The starting design is an antibody Fv set against a largely helical surface of a Mesorhizobium protein, annotated as containing a T6SS transcription factor RovC-like DNA binding domain.

Target: MEDRLLQPAVVDEVPWAESLTAYDNEHFRIYLRLIDACADNAGEEEMAQAILGIDPAQEPARARKAVRSHLARAHWLVTSGYKELFSLKKTKRRRLL

Starting design: VH: EVHLVESGGALVKPGGSLKLSCAASGFNIEEGRLSWVRQTPDKRLEWVATIIDVLELIYYPDSVKGQFTISRDNAKNTLYLQMSSLKSEDTAMYYCSIEDENNDVYWGQGTSVTVSS VL: DVLMTQTPLSLPVSLGDQASISCKSSQSLSHPHGPDQLEWYLQKPGQSPKLLVYKASNRASGVPDRFSGSGSGTDFTLKISRVEAEDLGTYYCFQLSHPPDAFGGGTKLEIK

The two are predicted to dock like this:
């Protein structure tokens, strides 16, 4: 059994919050791979299979839903979510000074 | 005040290499979204690389992937762009830009790269 | 890739006129839970670009309130309510909703 050395299981809809979630912490690498794949102009089916481990031929609706949900979250991370970590850390440091 | 200074631009022959630098002051480059953007002679702007250090994320468009490498030296507060196998279409003014956590964006004045026989 | 198309390519105005610049994307920039990541930049002659608007409609720090961004999805507009001499230059839209990140081709705002 080698599934612990593979990627974690994915849901069809990423839990959404305005801050990082437990799901996010477990799927960080998946988000970063999705951003890189988008920058390389990868298609949704390619990302579903190669990154999420969902066969688009067998589960086309699930593949589409999961890719779009995870991409939306990954995009939030690289445009907004990362700032939350710096902003929170920087604001706390400034208050103590 | 945030200040960015690019350097390292030069005239090079096709196939050549250059390493561009962007020295930052007034801002800690570990705390931002850092990019290189080029402006070609026809005034079009093209994004060419991004690094977000806190995420350990680096990404490029297809047009320069495998050709350009973004990196940084946090101790020198300096961003780099290593360019190889340069072609005439890489001729441009190269800018670094930084977006901070407050949605403010800063640009340097650019460094000129010309690739010509 | 997302293609960003700006119109017009050149916009001649008189000082005090209202100006309107269009930016259209080949794919929707919308996400279910967040703002459209569409930015507007002004590049004055001899200078580097400067951010005017982020997230489609938020003015950047220090930008006068005569500038306003609007739109969503595929259609975005930058308006200048009363053009001043310092507003002349080339305007670019920029999308970062969908890598690879991409600029529009530019709109030159110039005096009639």
């Amino acid at each position: 059994m080698e599934d612990r050395l593979l990627q974690p299981a994915v849901v069809d809809e990423v839990p959404w919050a305005e801050s990082l979630t437990a799901y996010d912490n477990e799927h960080f690498r998946i988000y970063l791979r999705l951003i890189d794949a988008c920058a390389d102009n990868a298609g949704e089916e390619e990302m579903a299979q190669a990154i999420l481990g969902i066969d688009p031929a067998q589960e086309p609706a699930r593949a589409r839903k999961a890719v779009r949900s995870h991409l939306a979250r990954a995009h939030w991370l690289v445009t907004s979510g990362y700032k939350e970590l710096f902003s929170l850390k920087k604001t706390k440091r400034r208050r103590l000074l | 005040e945030v200040h960015l200074v690019e350097s390292g631009g030069a005239l090079v022959k096709p196939g050549g290499s250059l390493k561009l630098s962007c020295a930052a002051s007034g801002f800690n480059i570990e705390e931002g979204r850092l990019s290189w953007v080029r402006q070609t002679p026809d005034k079009r702007l093209e994004w060419v690389a991004t690094i977000i250090d806190v995420l350990e994320l680096i990404y490029y468009p297809d047009s320069v992937k495998g050709q350009f490498t973004i990196s940084r030296d946090n101790a020198k507060n300096t961003l780099y762009l290593q360019m190889s196998s340069l072609k005439s279409e890489d001729t441009a003014m190269y800018y670094c830009s930084i977006e901070d956590e407050n949605n403010d964006v800063y640009w340097g004045q650019g460094t000129s790269v010309t690739v010509s026989s | 890739d997302v293609l960003m198309t700006q119109t017009p390519l050149s916009l001649p105005v008189s000082l005090g006129d209202q100006a309107s610049i269009s930016c259209k994307s080949s794919q929707s920039l919308s996400h279910p839970h967040g703002p459209d990541q569409l930015e507007w930049y002004l590049q004055k002659p001899g200078q580097s670009p400067k951010l005017l608007v982020y997230k489609a409609s938020n003015r950047a720090s220090g930008v006068p309130d005569r500038f306003s961004g609007s739109g969503s999805g595929t259609d975005f507009t930058l308006k200048i309510s009363r053009v001043e001499a310092e507003d002349l230059g080339t305007y670019y839209c920029f999308q970062l909703s969908h890598p690879p990140d991409a600029f529009g081709g530019g709109t030159k705002l110039e005096i009639k």

Numbering runs sequentially along each chain, not by an antibody scheme. Binder residues are marked VH or VL, and unmarked residues belong to the target. The structures and binding effects described here are plausible, but all are computed and none is measured.

CDR-H2 lays VH I52, V54, L55 and L57 across a hydrophobic patch formed by L32, L77, V78, Y82 and F86. Acidic residues in CDR-H1 and CDR-H3 meet K83, K90 and R93. CDR-L1 reaches W16, A72, H75 and T79, while CDR-L3 rests against I35, C38 and A39. Each variant is built from and compared with the parent, the best design so far.

## Variant 1

Q: VH E101 forms a salt bridge with K90 and lies against K83, while VL G34 makes no lasting contact. What does VH E101V + VL G34Q do?

A: Predicted affinity rises, and this becomes the parent. The valine gives up the salt bridge but meets K83 and F86. The glutamine lies against W16 and W76 and hydrogen-bonds to the backbone of A72 and W76. Filling unused space probably helps, though either edit could be responsible.

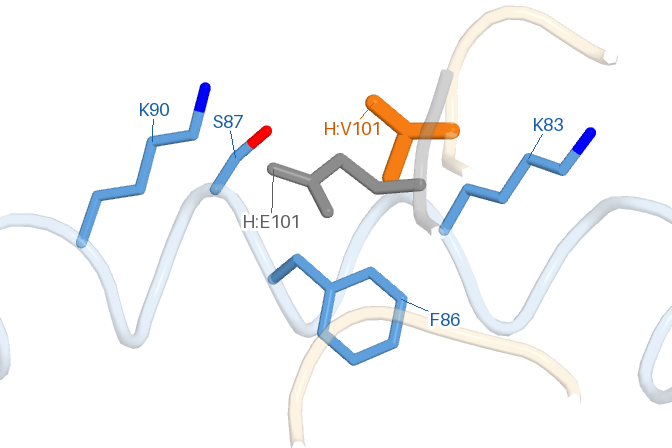
VH E101V beside K83, F86, S87 and K90, with the old side chain gray, the new one orange and target residues blue. Dashes in these pictures mark polar contacts in a single prediction; the text follows the consensus of the predictions, so the two can differ.

## Variant 2

Q: VH V54 touches Y82, L85 and F86, and VH N103 hydrogen-bonds to K83. How does VH V54I + VH N103Q compare?

A: Predicted affinity is about level, so the parent stays. Both longer side chains keep the same partners, and the extra carbons seem to add nothing.

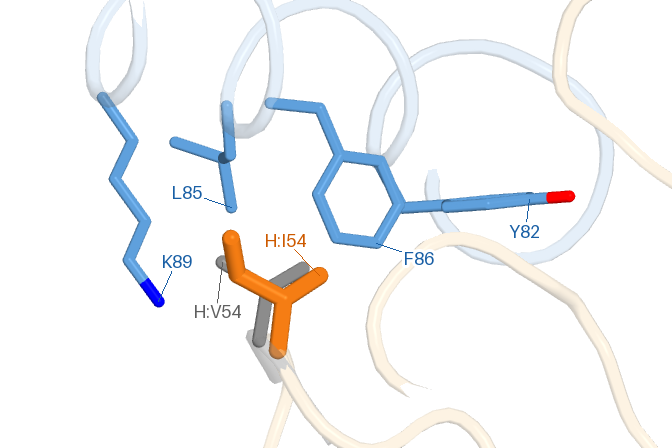
VH V54I with Y82, L85, F86 and K89.

## Variant 3

Q: VH E56 grazes L32, VH E99 pairs with K83, VH D100 skims Y82 and K83, and VL P99 nestles against I35, C38 and A39. What follows from VH E56Y + VH E99Q + VH D100Y + VL P99W?

A: The calculation disfavors it. VH Y56 finds L97, but VH Y100 finds no stable partner, VH Q99 loses the salt bridge, and VL W99 keeps only A39. The lost charge pair and a poorly fitting tryptophan are both plausible costs.

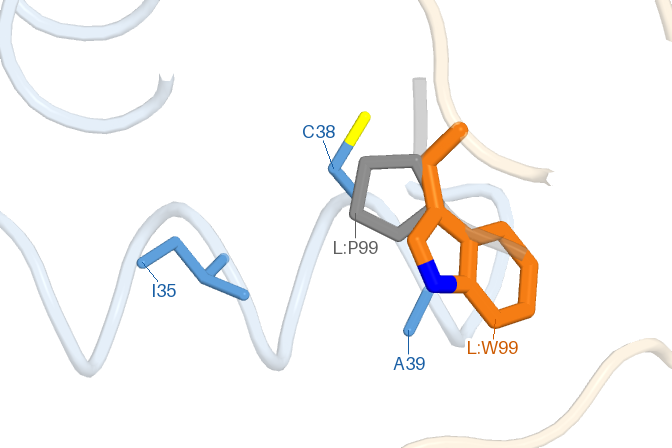
VL P99W with I35, C38 and A39.

## Variant 4

Q: VH N28 has no regular partner, and VH D100 only brushes Y82 and K83. Does VH N28K + VH D100A matter?

A: The calculation sees little difference, and the parent stands. The lysine stays off the target and the alanine just skims K83, suggesting that both positions are peripheral.

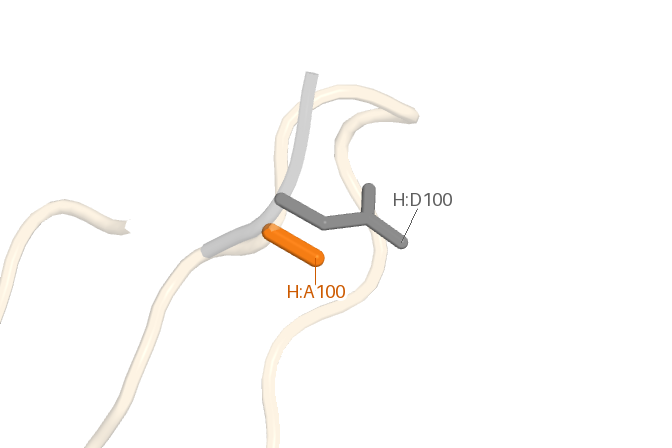
VH D100A, with no target residue near enough to draw.

## Variant 5

Q: VH E30 grazes F86, VH E31 rests on it, VH I52 covers V78 and Y82, and VL P99 meets I35, C38 and A39. What about VH E30W + VH E31V + VH I52W + VL P99M?

A: This variant is predicted to bind far more weakly. The F86 contacts persist, but the methionine only brushes I35. VH W52 keeps its partners and hydrogen-bonds to the V78 backbone, while VH R33 loses its own bond there and VH L57 leaves V78. Crowding by the large ring may add to the loosening at CDR-L3.

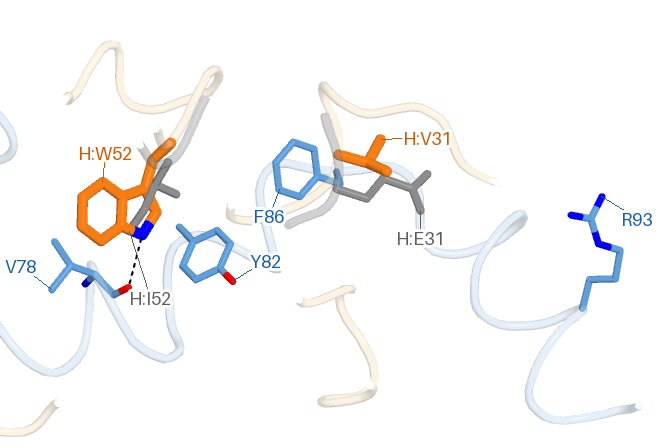
VH I52W and VH E31V with V78, Y82, F86 and R93.

## Variant 6

Q: VH N103 bonds to K83, VL H33 touches W16, VL Q34 grips W16, A72 and W76, and VL P99 sits by I35, C38 and A39. How does VH N103D + VL H33Y + VL Q34T + VL P99T fare?

A: Predicted affinity hardly moves, and the parent is kept. The aspartate forms a salt bridge with K83, the tyrosine extends to A17 and E18, and VL T99 hydrogen-bonds to H75 and the A39 backbone. VL T34, however, retains only W76 and loses the backbone bonds. Gains and losses may cancel.

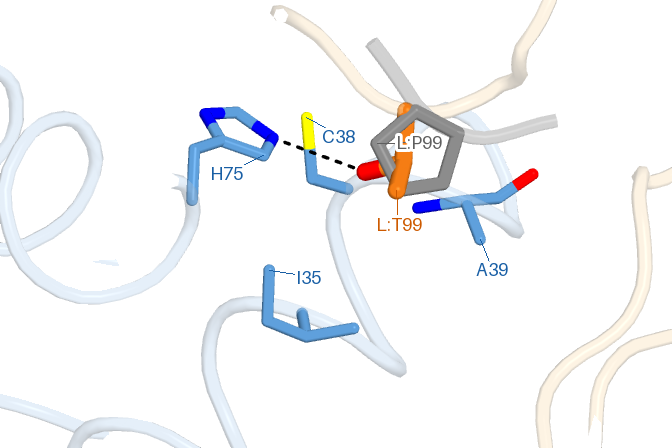
VL P99T with I35, C38, A39 and H75.

## Variant 7

Q: VH E30 skims F86, and VH L55 sits among L32, L77, V78 and Y82. VL H33 touches W16, and VL Q34 bonds to the A72 and W76 backbone. What does VH E30Q + VH L55T + VL H33A + VL Q34I bring?

A: Predicted affinity falls sharply. The threonine reaches F28 but loses L32 and V78, and the isoleucine stays in contact without the hydrogen bonds. The other edits change little locally. A smaller, more polar residue in the hydrophobic patch is a likely cost.

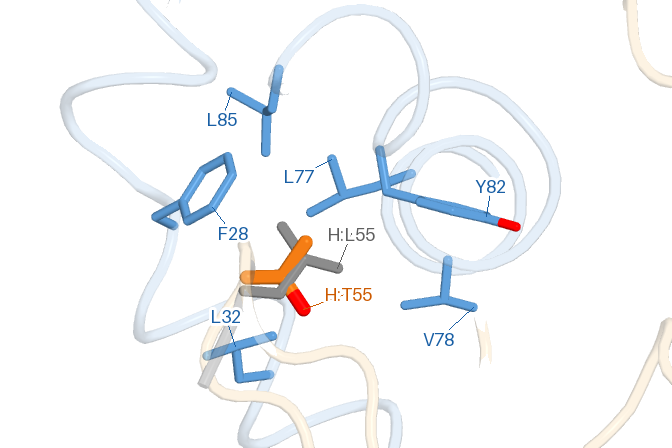
VH L55T with F28, L32, L77, V78, Y82 and L85.

## Variant 8

Q: VL H33 leans on W16, and VL D101 has no lasting contact. What is the effect of VL H33Y + VL D101L?

A: The two designs are predicted to bind about equally, so the parent remains. The tyrosine also leans on W16 and the leucine engages nothing, apparently an even exchange.

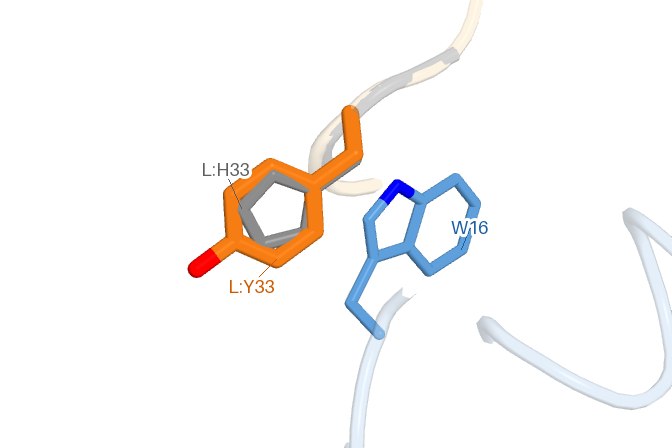
VL H33Y with W16.

## Variant 9

Q: VH E30 lightly contacts F86, and VH I52 lies over V78 and Y82. Where does VH E30N + VH I52A lead?

A: It is predicted to bind more weakly. The asparagine still brushes F86, but the alanine no longer reaches the target. Together with variant 5, this suggests that VH position 52 suits a medium-sized hydrophobic side chain.

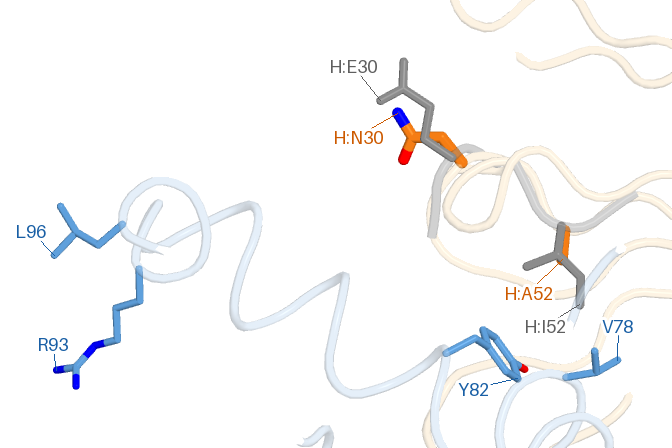
VH E30N and VH I52A with V78, Y82, R93 and L96.

## Variant 10

Q: VH D100 grazes Y82 and K83, while VL P99 fits against I35, C38 and A39. How does VH D100E + VL P99N do?

A: Predicted affinity falls. The glutamate remains marginal, and the asparagine only skims the proline's partners and H75. Losing the proline's close fit, without the hydrogen bonds threonine made, is the likelier cause.

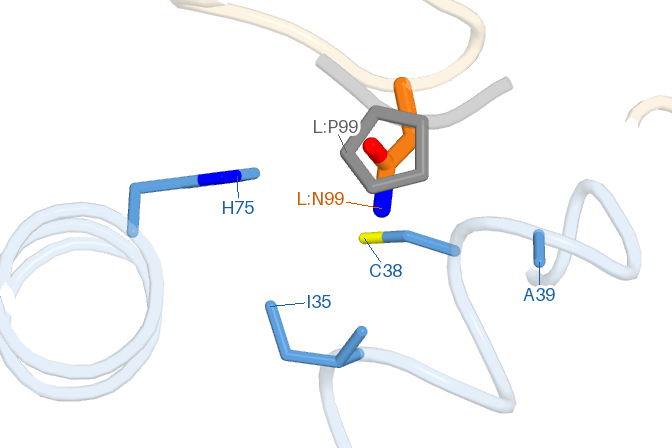
VL P99N with I35, C38, A39 and H75.

## Variant 11

Q: VH V101 contacts K83 and F86, and VL P99 contacts I35, C38 and A39. What happens with VH V101P + VL P99M?

A: The pair is disfavored by the calculation. The new proline keeps both partners, while the methionine holds I35 and C38 but loses A39. That small difference explains little, though moving prolines into or out of loops may alter their shape.

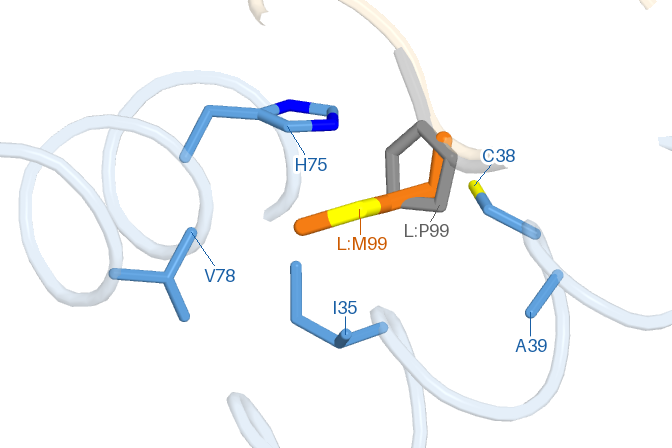
VL P99M with I35, C38, A39, H75 and V78.

## Variant 12

Q: VH E31 rests on F86, and VH L55 spans L32, L77, V78 and Y82. What comes of VH E31D + VH L55S?

A: The calculation strongly disfavors it. The aspartate only grazes F86 and K90, the serine touches just F28, and neighboring VH V54 loses Y82. VH E30 gains a salt bridge with K89. As in variant 7, shrinking the leucine probably leaves the hydrophobic patch poorly covered.

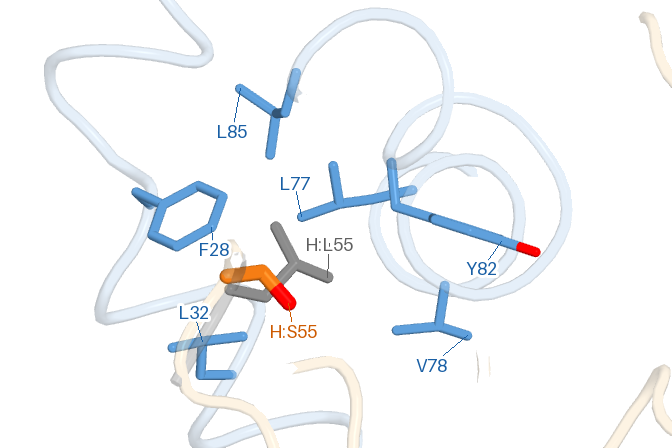
VH L55S with F28, L32, L77, V78, Y82 and L85.

## Variant 13

Q: VH R33 lies on Y82 and bonds to the V78 backbone. VL Q34 lies against W16 and W76 and bonds to the A72 and W76 backbone. What does VH R33I + VL Q34R do?

A: Predicted affinity drops steeply. The complex cannot be modelled reliably, so the new contacts are unknown. Replacing a backbone-binding residue on each chain at once may remove too much anchoring.

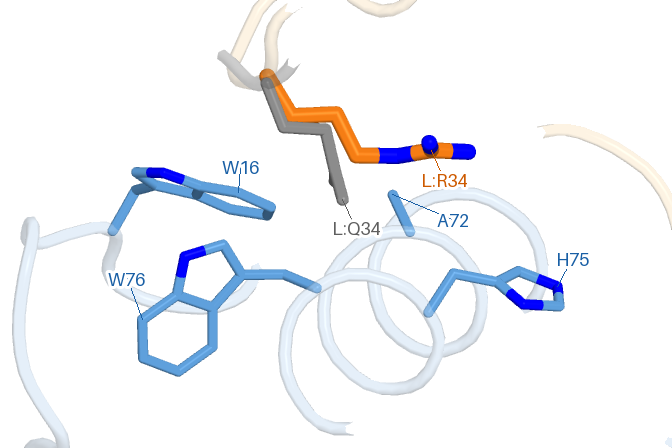
VL Q34R with W16, A72, H75 and W76.

## Variant 14

Q: VH I58 brushes D36, VH N103 bonds to K83, VL H33 touches W16, and VL Q37 contacts H75 and hydrogen-bonds to T79. How does VH I58E + VH N103D + VL H33N + VL Q37F compare?

A: It is predicted to bind more tightly and becomes the parent. The aspartate makes a salt bridge with K83, and the phenylalanine lies against T79 without the hydrogen bond. The other two keep their partners. The charge pair and the ring may both help, but neither is isolated, and the same aspartate appeared in variant 6 with no net gain.

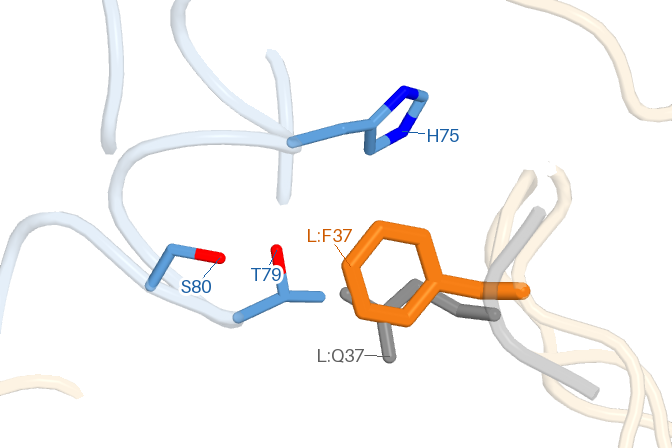
VL Q37F with H75, T79 and S80.

## Variant 15

Q: VH E31 lies against F86, and VL D101 has no settled partner. What results from VH E31R + VL D101Y?

A: The calculation favors it, and both edits are kept. The arginine still lies against F86, and the tyrosine just reaches V78. Elsewhere, VH L55 gains F28, VH E56 gains L97 and VH Y59 gains A39. The edited residues' own contacts explain little, so the benefit may come from a slight reseating of the interface.

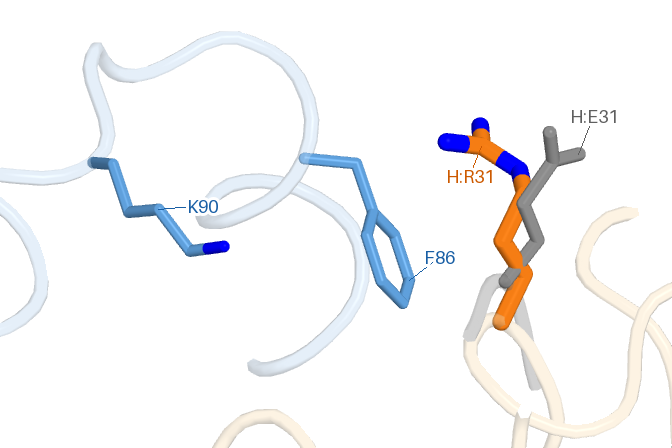
VH E31R with F86 and K90.

## What the target favors

Variant 15 is the best design overall and is predicted to bind far more tightly than the start, with a confidently modelled interface. It carries VH E31R + VH I58E + VH E101V + VH N103D + VL H33N + VL G34Q + VL Q37F + VL D101Y.

Final design: VH: EVHLVESGGALVKPGGSLKLSCAASGFNIERGRLSWVRQTPDKRLEWVATIIDVLELEYYPDSVKGQFTISRDNAKNTLYLQMSSLKSEDTAMYYCSIEDVNDDVYWGQGTSVTVSS VL: DVLMTQTPLSLPVSLGDQASISCKSSQSLSHPNQPDFLEWYLQKPGQSPKLLVYKASNRASGVPDRFSGSGSGTDFTLKISRVEAEDLGTYYCFQLSHPPYAFGGGTKLEIK

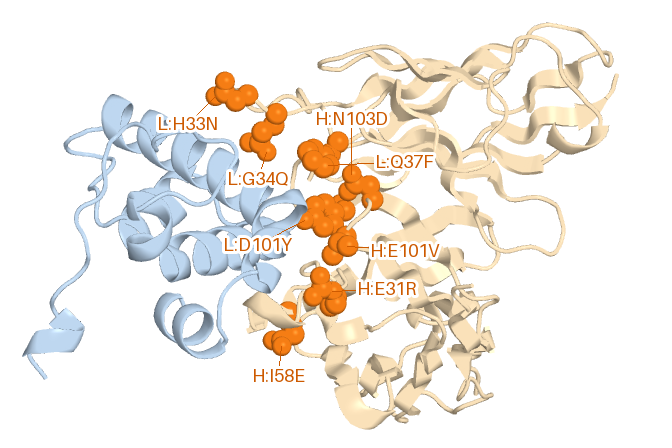
The whole final complex, with the target pale blue, the binder pale orange and side chains that differ from the start as orange spheres.

Because edits came in groups, each position's role is an inference. The predictions favor medium-sized hydrophobic side chains over the patch around L32, L77, V78, Y82 and F86, especially VH I52 and VH L55, with valine or isoleucine at VH 54. They also favor hydrogen bonds to the target's backbone, from VH R33 and VL Q34.

Around K83 and F86, the favored combination is a nonpolar VH V101 beside an acidic VH D103. Compact VL P99 suits I35, C38 and A39, where only threonine appears as a replacement without a predicted loss. VL F37 covers T79, and VH K65 pairs with D36 and D40.

The calculations argue against small polar residues at VH 55, alanine or tryptophan at VH 52, tryptophan, methionine or asparagine at VL 99, and replacing VH R33 and VL Q34 together.